The target is a four-helix bundle copper-binding protein from Pseudomonadota.

Target sequence: MPGVRQTAALQGCIVDCLECYSLCKQEAMNRCLEAGGPHVRPDHFRLMDDCAGICRTAADFMLSSSSFYPKVCAVCAEICDACAQSCEDIGGMDDCARACRGCAQSCRRLELPPSRGQRFG

Starting nanobody (VHH) binder, numbered sequentially along the chain: QVQLVESGGGMVQPGGSLRLSCAASGFTPGVSLDSWVRRAPGKGPEWVSYIIDGFGIIDYADSVKGRFTISRDNAKNTLYLQMNSLKPEDTALYYCARFPPKGHEDGLDIWGQGTQVTVSS

Everything said here about binding traces back to a prediction, with structures and outcomes alike computed rather than measured.

## Trial 1: Positions 100, 103 and 108

Three swaps in the binder's CDR3 loop, Pro100Gly, Gly103Tyr and Leu108Arg, were together predicted to strengthen binding greatly. Gly103 had only grazed target Arg98, whereas Tyr103 packed against target Glu19, Arg98 and Ala99 and hydrogen-bonded to Glu19. Leu108 had lacked a steady partner. Arg108 formed a salt bridge with target Asp16, rested on Gly12, and hydrogen-bonded to Ser106 and the Gly12 backbone. Position 100 stayed in light contact, and binder Trp111 gained packing on target Met1.

Hydrogen-bond donors plausibly suited this acidic patch, although no single swap could be credited. All three entered the baseline, the best design so far.

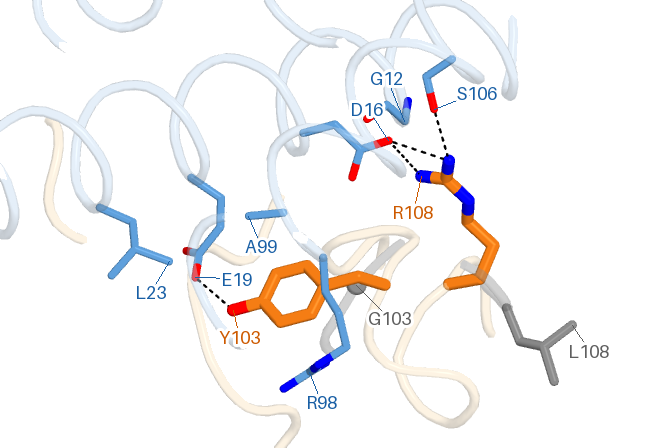
Gly103Tyr and Leu108Arg, with old side chains in gray, new ones in orange, and target residues including Gly12, Asp16, Glu19, Arg98 and Ser106 in blue. Only one of the repeated predictions is pictured each time, with dashes for its possible hydrogen bonds; the text counts only contacts that most of the models share.

## Trial 2: Position 31

Val31Glu, in CDR1, was strongly disfavored by the calculation. Valine had packed against target Val15, Leu18 and Glu19, while glutamate kept only the backbone hydrogen bond to Glu19. A carboxylate was probably a poor match for two hydrocarbon side chains and another acid.

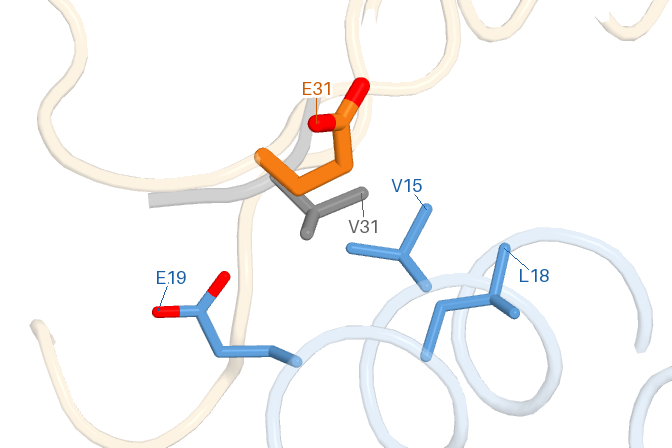
Val31Glu beside target Val15, Leu18 and Glu19.

## Trial 3: Position 99

The CDR3 swap Phe99Ile outperformed the baseline in silico. The aromatic ring had lain against target Ala8 and Gln11, whereas the smaller, branched isoleucine only brushed these two, Gly12 and Val15. Binder Tyr50 also lost its packing on target Leu63. These lighter contacts did not explain the gain, but Ile99 was carried forward.

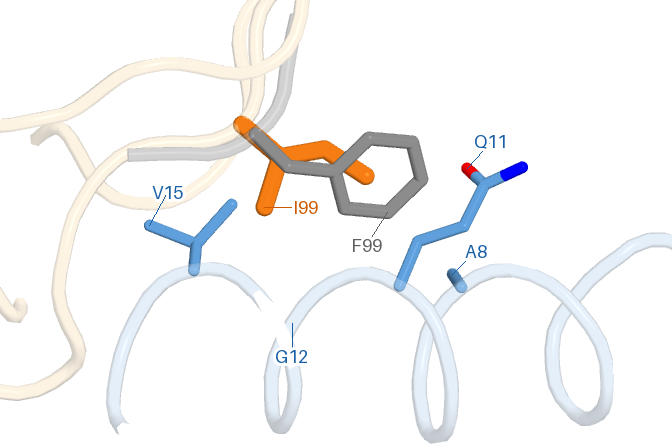
Phe99Ile with target Ala8, Gln11, Gly12 and Val15.

## Trial 4: Position 31

Val31Phe was predicted to destabilize the complex severely. Valine had fitted against target Val15, Leu18 and Glu19, but the variant could not be placed on the target with confidence. The ring may have been too bulky for this spot on the helix, though there were no reliable contacts to confirm it. Val31 stayed.

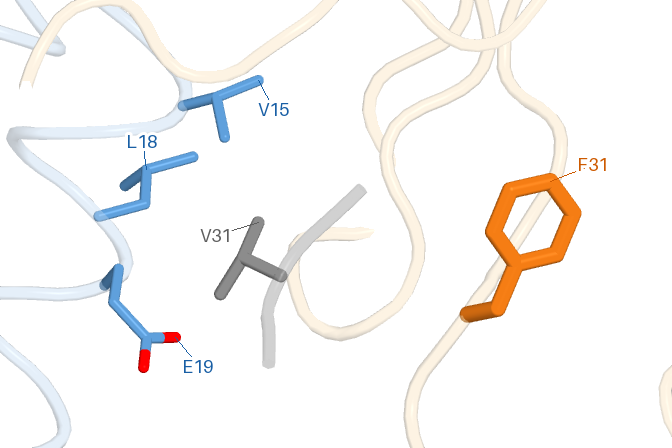
Val31Phe laid onto the earlier design's pose, near target Val15, Leu18 and Glu19.

## Trial 5: Position 50

The calculation favored Tyr50Arg, in CDR2. Tyrosine had made only glancing contact with target Gln11, Ile14 and Leu63. Arginine sat close to target Arg5, a pairing of like charges that would ordinarily repel, so its own contacts did not account for the result. Elsewhere, binder Ile99 settled against target Gln11, which may indicate an indirect benefit. Arg50 joined the baseline.

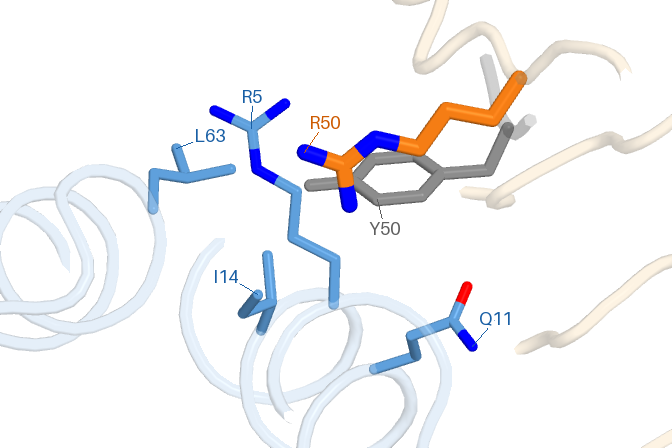
Tyr50Arg among target Arg5, Gln11, Ile14 and Leu63.

## Trial 6: Position 55

Phe55Pro, also in CDR2, underperformed by a wide margin in silico. Phenylalanine had covered target Leu18 and Tyr21, but proline reached only Leu18. Losing the contact between aromatic rings was a likely cost, and proline's restricted backbone may also have strained the loop. The baseline kept Phe55.

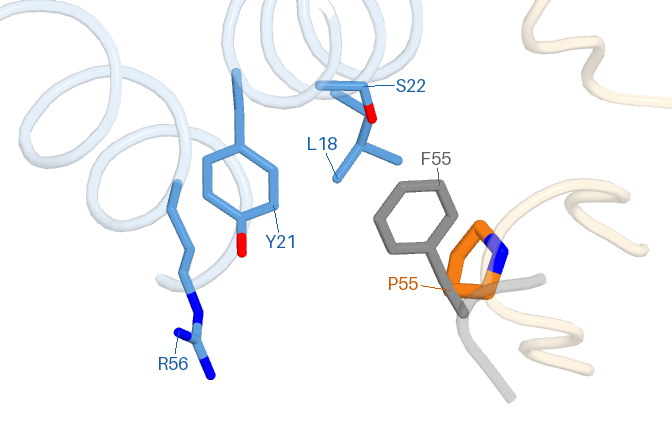
Phe55Pro with target Leu18, Tyr21, Ser22 and Arg56.

## Trial 7: Position 34

Asp34Glu, in CDR1, was predicted to weaken binding. The swap preserved the charge and added one methylene group. Neither residue touched the target consistently, so the contacts offered no explanation. Asp34 was retained.

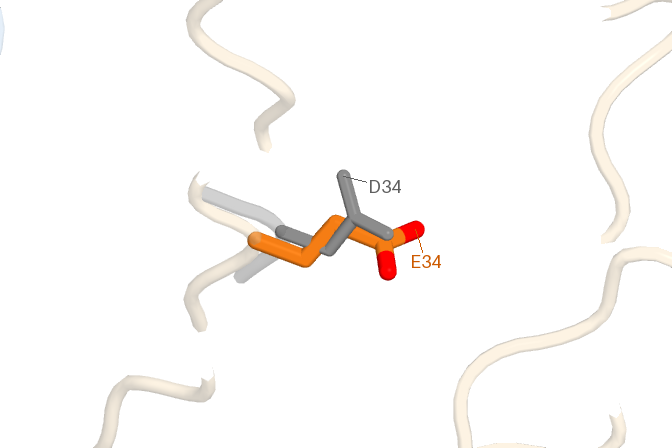
Asp34Glu, with no target residue near enough to be drawn.

## Trial 8: Position 52

The calculation heavily disfavored Ile52Met, in CDR2. Isoleucine had packed against target Leu18, and the longer methionine reached Ile14 and Val15 as well. However, binder Leu33 lost its packing on target Val15. Methionine may have crowded this neighbor, and a flexible side chain generally costs more to hold in place. Despite the wider reach, the swap was dropped.

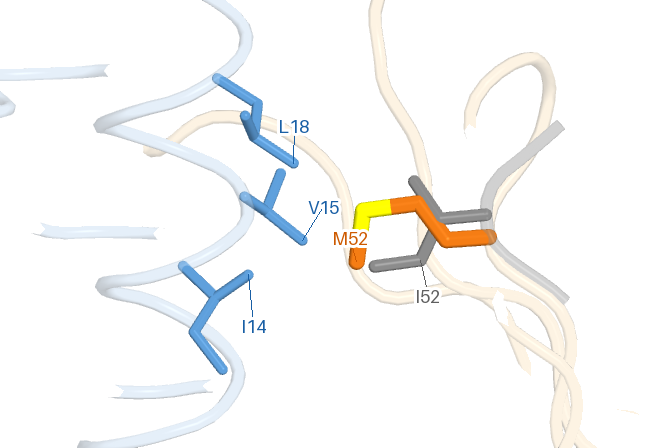
Ile52Met against target Ile14, Val15 and Leu18.

## Trial 9: Position 57

Ile57Asp, in CDR2, was predicted to weaken binding sharply. Isoleucine had made hydrophobic contact with target Leu63. Aspartate hardly reached that residue, and the binder shifted on the target. A short, charged side chain that prefers water was probably a poor partner for leucine, and Ile57 remained.

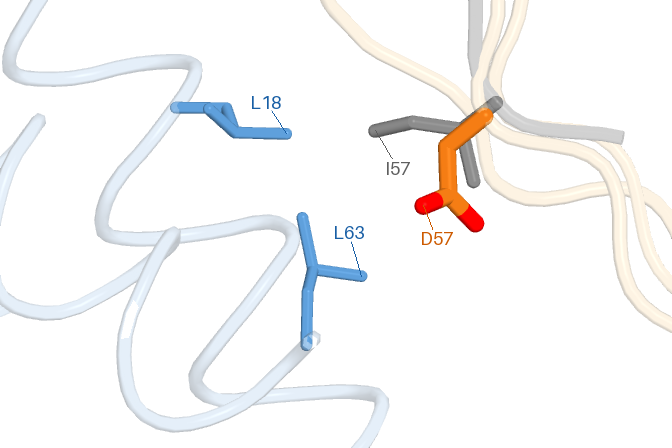
Ile57Asp near target Leu18 and Leu63.

## Trial 10: Positions 100, 101 and 103

The CDR3 combination of Gly100Asp, Pro101Ser and Tyr103Ala greatly underperformed the baseline in silico. Ala103 kept none of tyrosine's contacts, and Ser101 held on to target Glu19 but lost proline's packing on Val15. Asp100, like glycine, only skimmed target Val15 and Asp16, though it brought a negative charge near an acid.

Binder Lys102 also lost its backbone hydrogen bond to target Asp16 and its packing on target Gly102 and Gln105, while binder Ile99 gained contact with target Ala8. The loop seemed to loosen broadly, with no one swap identifiable as the cause. None was kept.

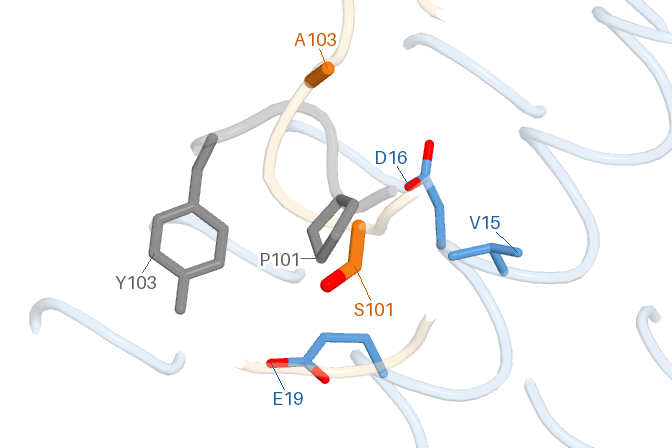
Tyr103Ala and Pro101Ser near target Val15, Asp16 and Glu19, with the old binder laid onto the new pose.

## Trial 11: Positions 101, 103 and 104

Together, Pro101Ala, Tyr103Ser and His104Trp in CDR3 were predicted to destabilize the complex. Ala101 packed against target Glu19 but no longer Val15, and Ser103 traded tyrosine's hydrogen bond and packing for a faint touch on target Asp16. Where His104 had grazed target Glu19, Trp104 lay against target Arg98 and Gly102. Binder Ile99 again picked up target Ala8. The new ring may have partly made up for the missing tyrosine, but the baseline stood.

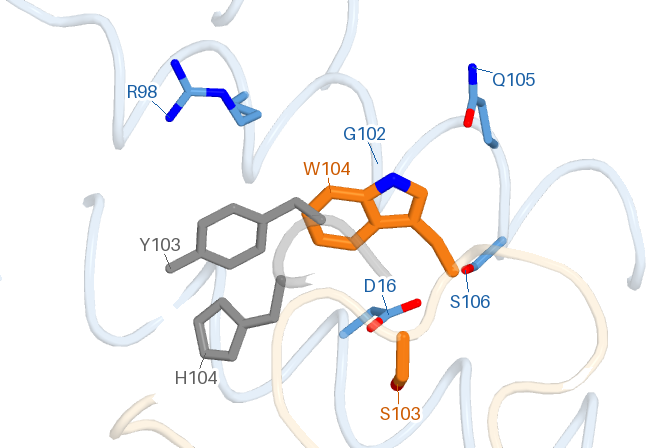
Tyr103Ser and His104Trp near target Asp16, Arg98 and Gly102, with the old binder laid onto the new pose.

## Trial 12: Position 102

Lys102Arg, in CDR3, was disfavored by the calculation. The backbone hydrogen bond to target Asp16 survived, but the side chain left target Gly102 and Gln105 to lie against the similarly charged Arg98. Binder Tyr103 lost its hydrogen bond to target Glu19 and its packing on Glu19 and Arg98. Although the charge was conserved, arginine's broader tip apparently disturbed the neighboring tyrosine. Lys102 stayed.

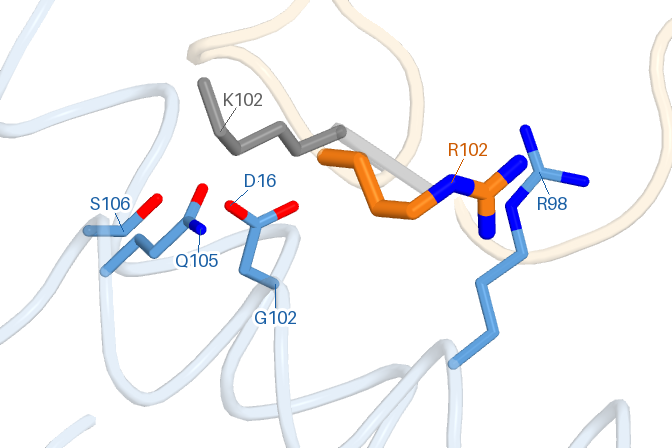
Lys102Arg with target Asp16, Arg98, Gly102 and Gln105.

## Trial 13: Positions 31, 99 and 103

Val31His in CDR1, with Ile99Asn and Tyr103Trp in CDR3, was predicted to weaken binding greatly. No dependable pose emerged, so the new contacts were unknown. The swaps enlarged the residue facing target Val15 and Leu18, made the one on target Gln11 polar, and removed the hydroxyl from target Glu19's tyrosine partner. Any of these could have contributed, and all were discarded.

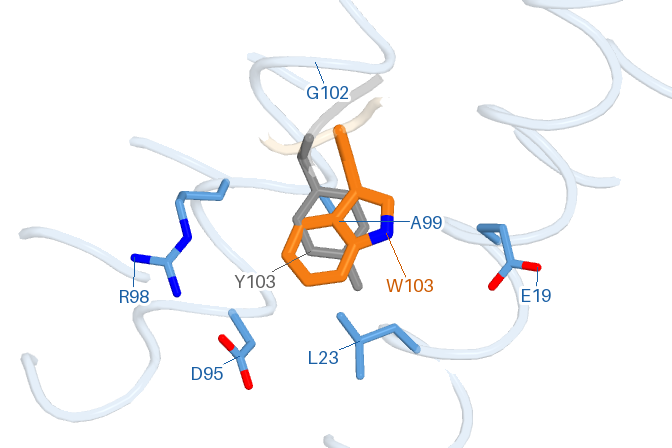
Tyr103Trp with target residues including Glu19, Arg98 and Ala99.

## Trial 14: Positions 31, 99 and 103

A different set at the same sites, Val31Trp, Ile99Leu and Tyr103Phe, was strongly disfavored by the calculation. Trp31 packed against valine's three target partners and hydrogen-bonded to Glu19, while Leu99 reached target Val15 as well as Gln11. Yet the pose moved, and Phe103 had no lasting contact. Binder Lys102 lost its bond to target Asp16 and its packing on Gln105, and binder Arg108 no longer rested on target Gly12.

Bulk at position 31, the missing hydroxyl at 103 or the changed shape at 99 may have pulled CDR3 out of register. The baseline was unchanged.

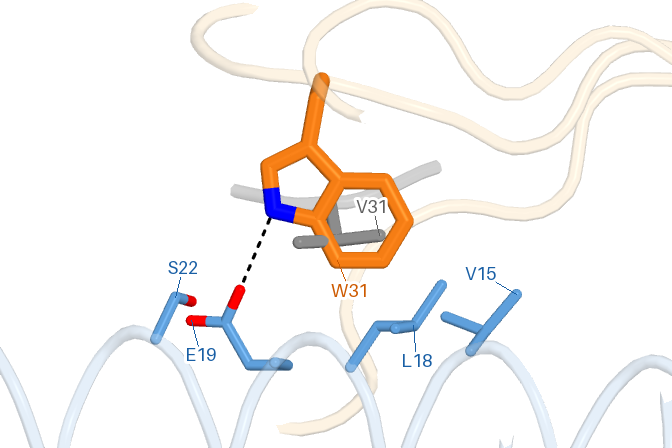
Val31Trp beside target Val15, Leu18, Glu19 and Ser22.

## Trial 15: Position 30

In CDR1, Gly30Lys was predicted to destabilize the complex substantially. Glycine had lightly touched target Glu19, and lysine found no steady partner despite that nearby acid. Binder Val31 also lost its backbone hydrogen bond to target Glu19. Glycine permits backbone angles that other residues resist, so it may have let the loop form that bond. Gly30 was kept.

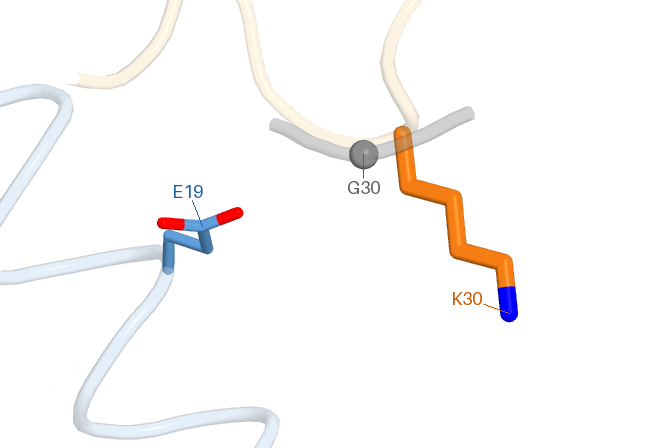
Gly30Lys near target Glu19.

## Trial 16: Positions 99, 103 and 108

The CDR3 swaps Ile99His, Tyr103Gly and Arg108Leu underperformed heavily in silico. Back at their starting identities, Gly103 merely brushed target Asp16 and Arg98, and Leu108 made no steady contact. His99 packed against target Ala8 in addition to Gln11. As the pose shifted, binder Leu33 met target Ile14, and binder Pro45 met target Gly3 and Val4. This packing probably could not replace the lost bonds to target Asp16, Glu19, Gly12 and Ser106. The swaps were not adopted.

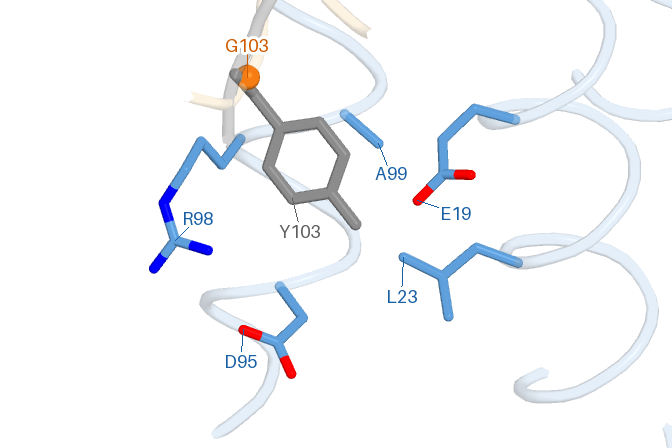
Tyr103Gly with target Glu19, Leu23, Asp95, Arg98 and Ala99.

## What the predictions favored

The best design was that of trial 5, which carried Tyr50Arg, Phe99Ile, Pro100Gly, Gly103Tyr and Leu108Arg. It far outperformed the start in silico, and its interface was predicted with confidence.

Final sequence: QVQLVESGGGMVQPGGSLRLSCAASGFTPGVSLDSWVRRAPGKGPEWVSRIIDGFGIIDYADSVKGRFTISRDNAKNTLYLQMNSLKPEDTALYYCARIGPKYHEDGRDIWGQGTQVTVSS

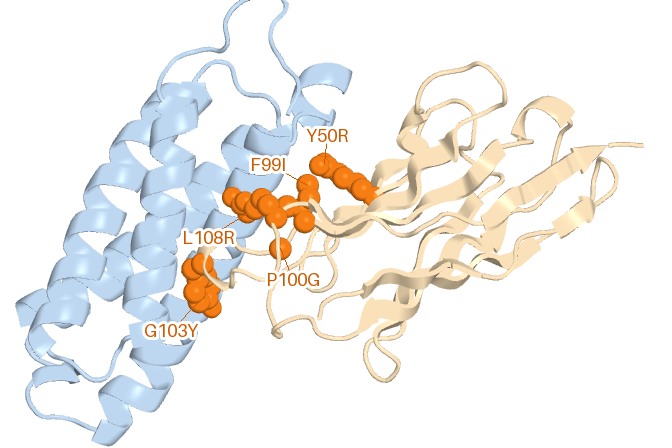
The whole final complex, with the target pale blue, the binder pale orange and side chains that differ from the start as orange spheres.

The predictions favored closely fitted nonpolar side chains on the target's hydrophobic helical surface. Binder Val31, Leu33 and Pro101 covered target Val15, binder Ile52 and Phe55 covered target Leu18, with the ring extending to Tyr21, and binder Ile57 met target Leu63.

At the target's acidic pair, they favored hydrogen-bond donors and positive charge: binder Tyr103 for target Glu19, and binder Arg108 and the Lys102 backbone for target Asp16. Binder Asp59, which was never varied, formed a salt bridge with target Arg5. The binder's Arg50 and Ile99 were also preferred, for reasons their contacts left unclear.

The calculation argued against acids at binder positions 31 and 57, large rings at 31, proline at 55 and lysine in place of Gly30. Every replacement of Tyr103 was disfavored, though always alongside other swaps. Even the conservative Asp34Glu, Ile52Met and Lys102Arg were predicted to weaken binding, suggesting that this target called for side chains matched in shape as well as chemistry.